Designing a nanobody against a Bacteroidota plasmid stabilization protein

The target was a plasmid stabilization protein from Bacteroidota: MKIVWTDFAIENLKIIFDYYATKANRKVAHKIRKQILNSIKQLIKNPESGQLEFYLEQLALNHRYILTKNYKIIYRMIDNKIVISDIFDVRQNPIKMNNEDRNKL

The starting nanobody, numbered sequentially along its chain, was: QVQLQESGGGLVQAGGSLRLSCAASRSISSFLGVNWYRQPPGMQRELVATIYSRGSTDYADSVKGRFTISRDRARNTVYLQMNSLKPEDTGVYYCNAEWIPSSGVEFPDYWGQGTQVTVSS

Every structure and outcome here is a computational prediction, and none comes from an assay.

1. The binder bearing p.Ser53Arg, p.Glu98Val and p.Ser102Lys was predicted to engage the target less tightly than the incumbent, here the starting design. In CDR2, Ser53 had rested against the target's Lys14 and hydrogen-bonded to its Asp18. In CDR3, Glu98 had formed a salt bridge with the target's Arg33, and Ser102 a backbone-to-backbone hydrogen bond with its Trp5. The variant could not be placed reliably, so we had no new contacts to read. Losing an acid while adding basic residues may have suited this lysine- and arginine-rich surface poorly, but no single mutation could be blamed.

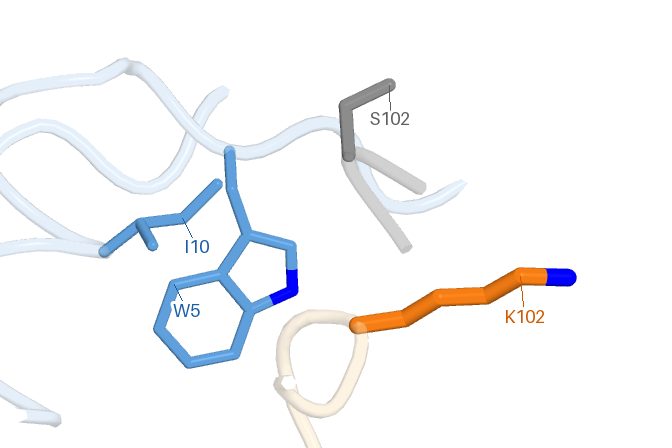
The p.Ser102Lys mutation near the target's Trp5 and Ile10, with the variant laid onto the earlier design's pose; in close-ups, the old side chain is gray, the new one orange and the target's residues blue. Dashes in these pictures mark polar contacts in a single prediction; the text counts only contacts that most of the models share.

2. With p.Val105Ser, the complex was expected to form far less readily than the incumbent's. Val105, in CDR3, had nestled against the target's Ile3, Ile40 and Lys41, where a strand meets a helix. With serine, no dependable binding arrangement emerged. Presumably this small, polar side chain could not cover the largely hydrophobic patch as valine's branches had.

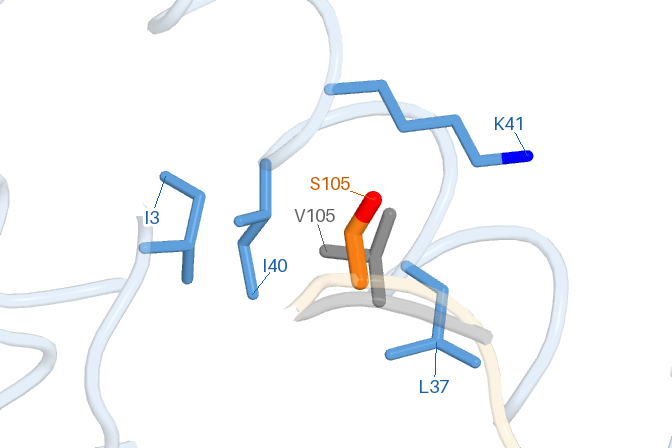
The p.Val105Ser mutation, with the target's Ile3, Leu37, Ile40 and Lys41.

3. Next came p.Ser53Arg, p.Arg54Tyr and p.Phe107Ala, together a large predicted regression from the incumbent. Arg54, in CDR2, had paired with the target's Glu11, lain along its Ile15 and Asp18, and hydrogen-bonded to that aspartate through the backbone. Phe107, in CDR3, had covered the target's Leu13 and Leu37. The variant's position on the target was uncertain. It gave up a charge pair, an aromatic ring and the Ser53 hydroxyl at once, and any of these could have mattered.

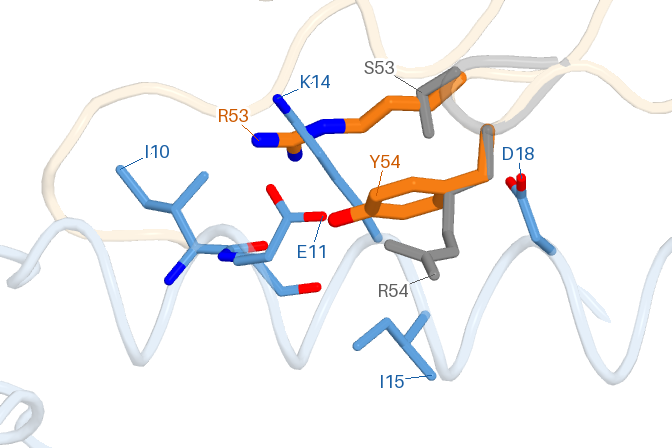
The p.Arg54Tyr and p.Ser53Arg mutations, laid onto the earlier design's pose, with the target's Ile10, Glu11, Lys14, Ile15 and Asp18.

4. The p.Ser103Thr variant's computed affinity was higher than the incumbent's. This CDR3 residue only grazed the target's Ile3, Val4 and Trp5, whether as serine or threonine, so the contacts did not explain the gain. One possibility is that threonine, which favors extended backbones, steadied the loop beside the target's strand. We carried Thr103 forward.

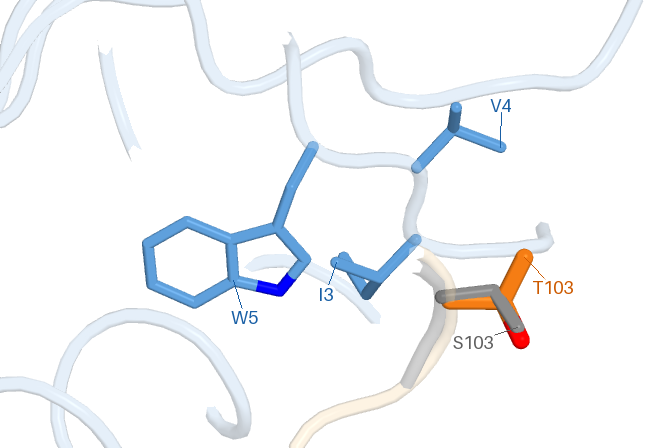
The p.Ser103Thr mutation beside the target's Ile3, Val4 and Trp5.

5. The binder bearing p.Val105Thr was predicted to engage the target about as tightly as the incumbent. Threonine kept valine's contacts with the target's Ile3, Ile40 and Lys41. Recall that serine had fared very badly here. Both carry a hydroxyl, but only threonine shares valine's branched shape, which suggests that filling the space mattered more than being strictly nonpolar. Val105 stayed.

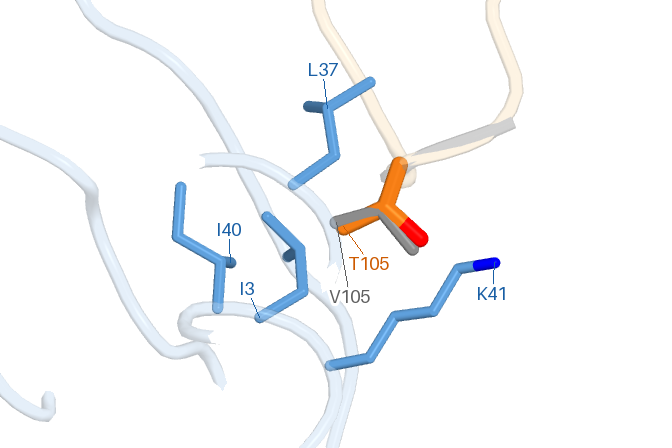
The p.Val105Thr mutation, with the target's Ile3, Leu37, Ile40 and Lys41.

6. After p.Gly104Met, the modelled complex formed far less readily. Gly104, in CDR3, had used its backbone to hydrogen-bond with the target's Trp5 and with the backbone of its Ile3. The methionine variant found no convincing fit. Glycine can approach closely and adopt angles that other residues resist, so a side chain probably crowded or distorted this pairing.

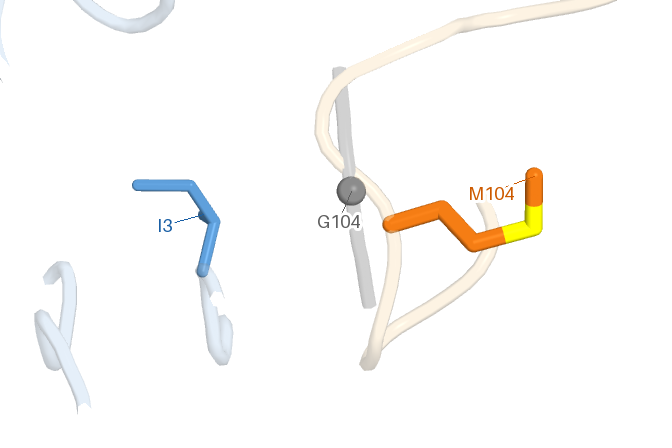
The p.Gly104Met mutation near the target's Ile3.

7. For p.Glu98Tyr, the prediction was a large regression from the incumbent. In the incumbent's model, Glu98 merely brushed the target's His30, without the salt bridge seen at the start. Tyrosine made fuller contact, leaning on the target's Phe17 and His30, so the contact pattern alone did not account for the loss. Perhaps the ring was too bulky, or a negative charge was useful near the target's Arg33 even without a direct bond.

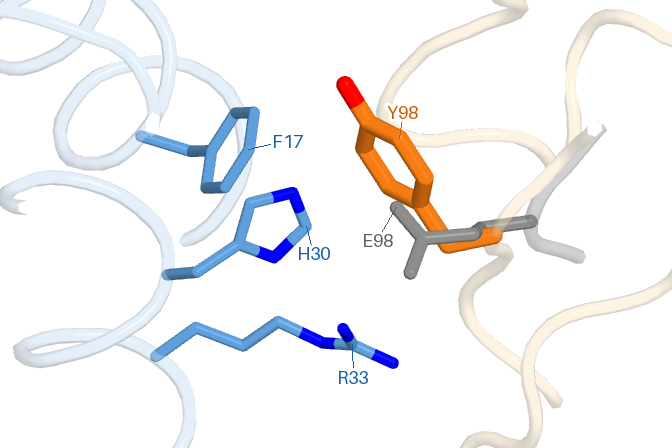
The p.Glu98Tyr mutation, with the target's Phe17, His30 and Arg33.

8. The p.Ser53Asn variant's predicted affinity was lower than the incumbent's. Asparagine still touched the target's Lys14 but lost serine's hydrogen bond to its Asp18. Elsewhere, the binder's Phe107 picked up contact with the target's Arg33, which evidently did not compensate. The short hydroxyl seemed better placed for the aspartate than a longer amide, so we kept Ser53.

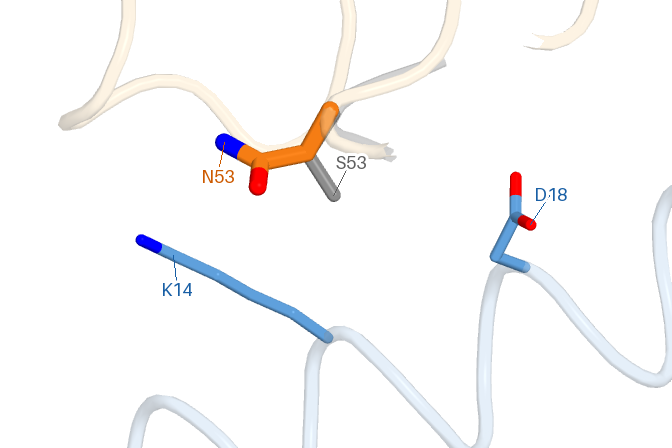
The p.Ser53Asn mutation, with the target's Lys14 and Asp18.

9. The binder bearing p.Ser102Arg was computed to engage the target more tightly than the incumbent. Arginine preserved the backbone pairing with the target's Trp5, hydrogen-bonded further to that residue's backbone, and reached its Asp7 to form a salt bridge. A long, basic side chain apparently exploited an acid that serine had left unused. Lysine had appeared here in the first variant, but alongside other mutations, so that loss was no verdict on positive charge at this position. Arg102 joined Thr103 in the incumbent.

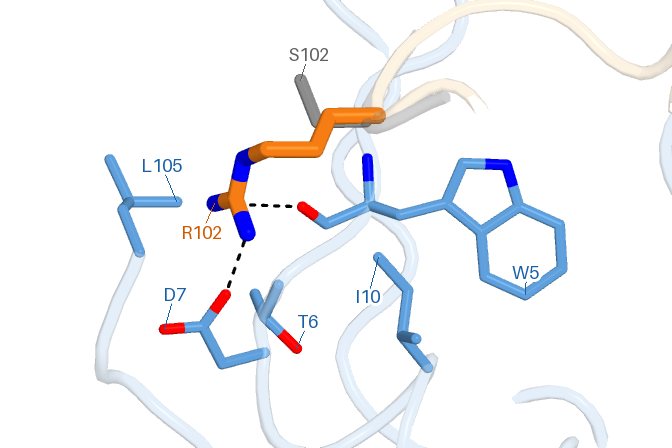
The p.Ser102Arg mutation, with the target's Trp5, Thr6, Asp7, Ile10 and Leu105.

10. With p.Gly104Tyr, the complex was predicted to form far less readily. Where glycine had bonded to the target's Ile3 and Trp5, tyrosine left the binder without a credible placement. A rigid ring did no better than flexible methionine, again suggesting that there was little room for a side chain.

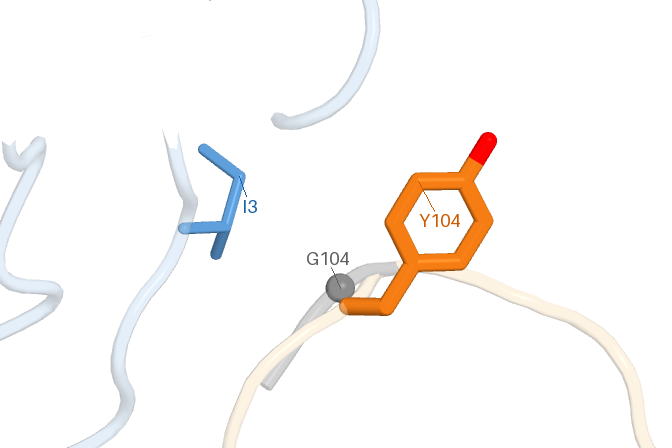
The p.Gly104Tyr mutation near the target's Ile3.

11. The p.Gly104Pro variant registered as a large computed regression from the incumbent. Once more, the model could not settle how the partners met. Proline restricts the backbone and lacks an amide hydrogen to donate, either of which could have disrupted the bonds to the target's Ile3 and Trp5. Taken with methionine and tyrosine, it pointed to a need for glycine's small size and backbone freedom.

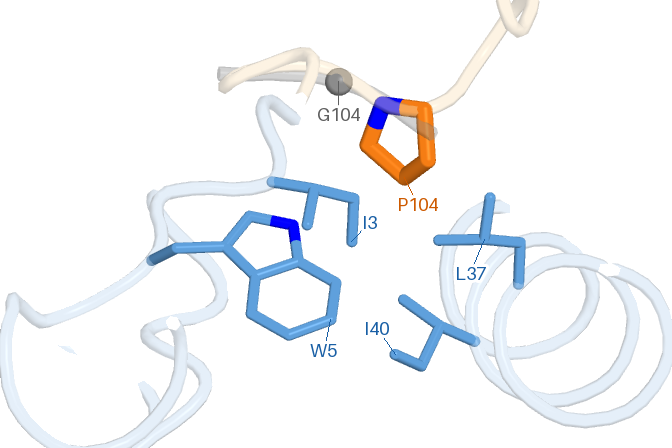
The p.Gly104Pro mutation, with the target's Ile3, Trp5, Leu37 and Ile40.

12. With p.Leu32Phe, p.Gly33Asn and p.Phe107Val together, predicted affinity was higher than the incumbent's. In CDR1, Leu32 had met the target's Lys14, Phe17 and Arg33, and phenylalanine extended that coverage to its Leu13. Gly33 had made no lasting contact, while asparagine skimmed the target's Phe17, Arg26 and Arg33. In CDR3, Phe107 had lain against the target's Trp5, Leu13 and Leu37, whereas valine sat against its Arg33 instead.

The neighbors adjusted too. The binder's Glu98 gained contact with the target's His30 and recovered its salt bridge to Arg33, and the binder's Val105 reached the target's Leu37. It looked as though the loops had redistributed their bulk over the hydrophobic surface, though this variant could not apportion the credit. All three mutations were carried forward.

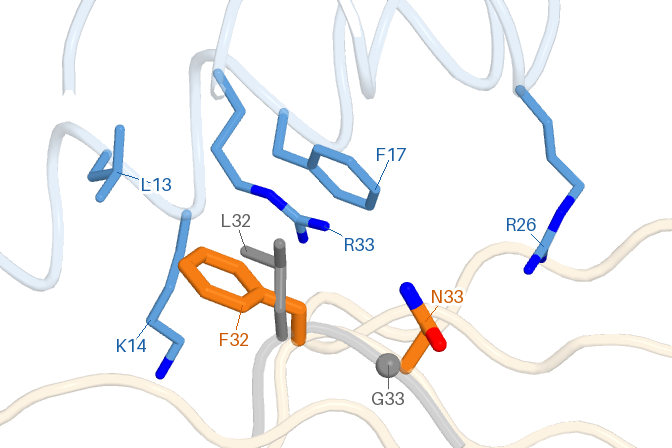
The p.Leu32Phe and p.Gly33Asn mutations, with the target's Leu13, Lys14, Phe17, Arg26 and Arg33.

13. The binder bearing p.Ile100Leu was expected to engage the target about as tightly as the incumbent. This CDR3 residue exchanged the target's Ile10 and Lys14 for its Trp5. The binder's Ser30 gained a backbone hydrogen bond to the target's Lys14, while Arg102 and Val105 lost touch with the target's Ile10 and Leu37, respectively. Gains and losses seemed to cancel, and Ile100 remained.

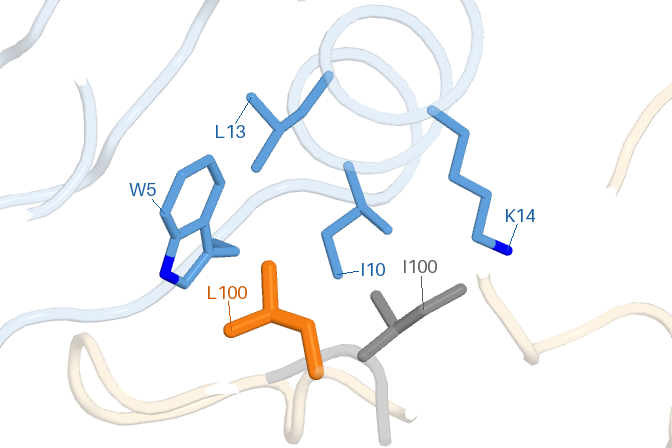
The p.Ile100Leu mutation, with the target's Trp5, Ile10, Leu13 and Lys14.

14. After p.Ser56Gly, the modelled complex formed about as readily as before. Ser56, in CDR2, had only just reached the target's Thr22, and glycine made no persistent contact. This peripheral hydroxyl apparently contributed little, and the incumbent stood.

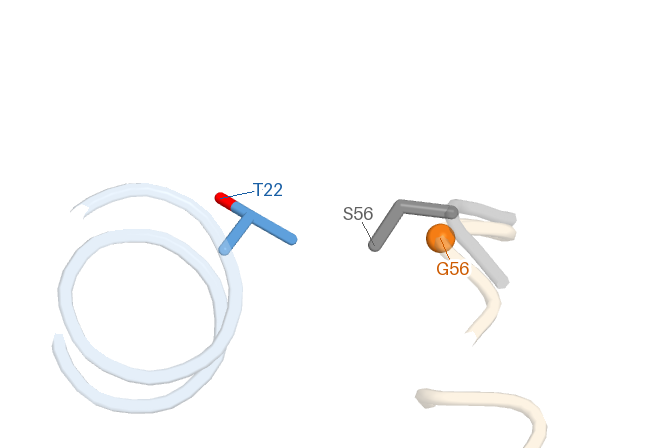
The p.Ser56Gly mutation near the target's Thr22.

15. For p.Glu98Asn, the computed result was a regression from the incumbent. By now, Glu98 lay against the target's His30, hydrogen-bonded to it, and formed a salt bridge with its Arg33. The shorter, neutral asparagine made only glancing contact with either, and a new contact between the binder's Tyr52 and the target's Thr22 did not make up the difference. Together with the tyrosine result, this suggested that the site preferred glutamate's charge and reach.

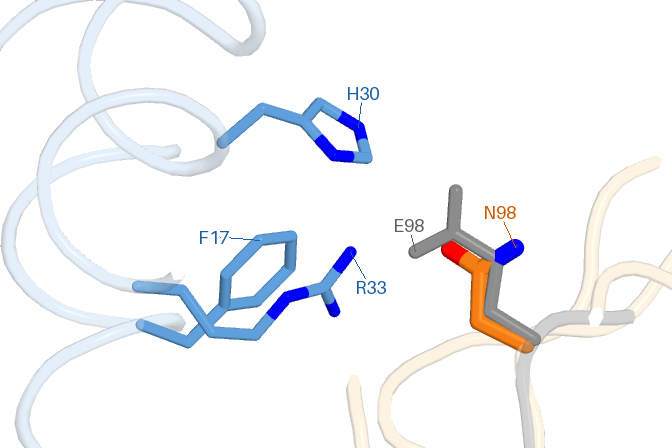
The p.Glu98Asn mutation, with the target's Phe17, His30 and Arg33.

16. The p.Phe32Leu variant's predicted affinity was lower than the incumbent's. Restoring leucine kept contact with the target's Lys14 and Arg33 but surrendered its Leu13 and Phe17. The binder's Glu98 also lost its hold on the target's His30, and Ile100 drew away from the target's Lys14. This reversal isolated Phe32 as valuable alongside Asn33 and Val107, probably because the ring both covered hydrophobic surface and supported neighboring contacts.

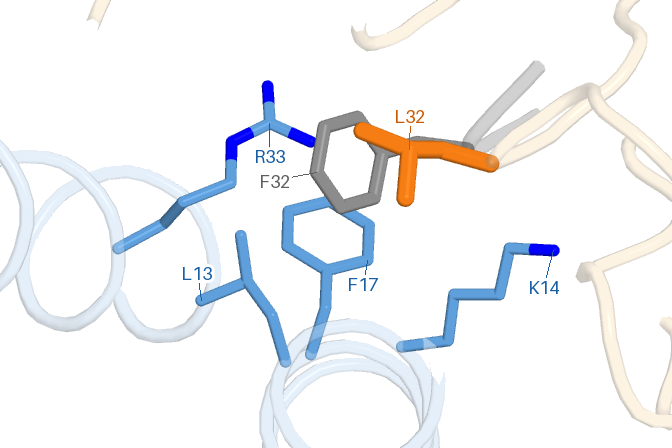
The p.Phe32Leu mutation, with the target's Leu13, Lys14, Phe17 and Arg33.

The best design overall was therefore variant 12, carrying p.Leu32Phe, p.Gly33Asn, p.Ser102Arg, p.Ser103Thr and p.Phe107Val. It was predicted to bind far better than the starting nanobody, with a confidently modelled interface.

Its sequence was: QVQLQESGGGLVQAGGSLRLSCAASRSISSFFNVNWYRQPPGMQRELVATIYSRGSTDYADSVKGRFTISRDRARNTVYLQMNSLKPEDTGVYYCNAEWIPRTGVEVPDYWGQGTQVTVSS

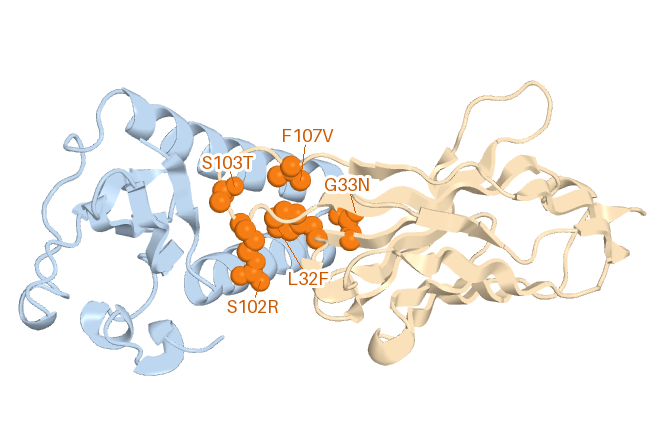
The whole final complex, with the target pale blue, the binder pale orange and the side chains that differ from the start as orange spheres.

So what did this target want from a binder? Along its strand, the predictions favored CDR3 backbone pairing with Ile3 and Trp5, with glycine at binder position 104, threonine at 103, and arginine at 102 to reach the target's Asp7. Position 105 called for a branched side chain, valine or threonine, against the target's Ile3, Ile40 and Lys41.

Across the helices, they favored an aromatic ring at binder position 32 over the target's Leu13 and Phe17, glutamate at 98 facing its His30 and Arg33, and serine at 53 for its Asp18. Position 100 accepted isoleucine or leucine, and 56 serine or glycine. Asn33 and Val107 were never tested separately. Nor were the other supports of the final interface: the binder's Arg54 and Glu106 paired with the target's Glu11 and Lys41, respectively, Tyr52 covered its Phe17, Asp18 and Ala21, and Asn35, Leu47 and Thr50 gathered around its Arg26.

The predictions argued against replacing the binder's Gly104, shrinking position 105 to serine, neutralizing Glu98, lengthening Ser53, or returning Phe32 to leucine.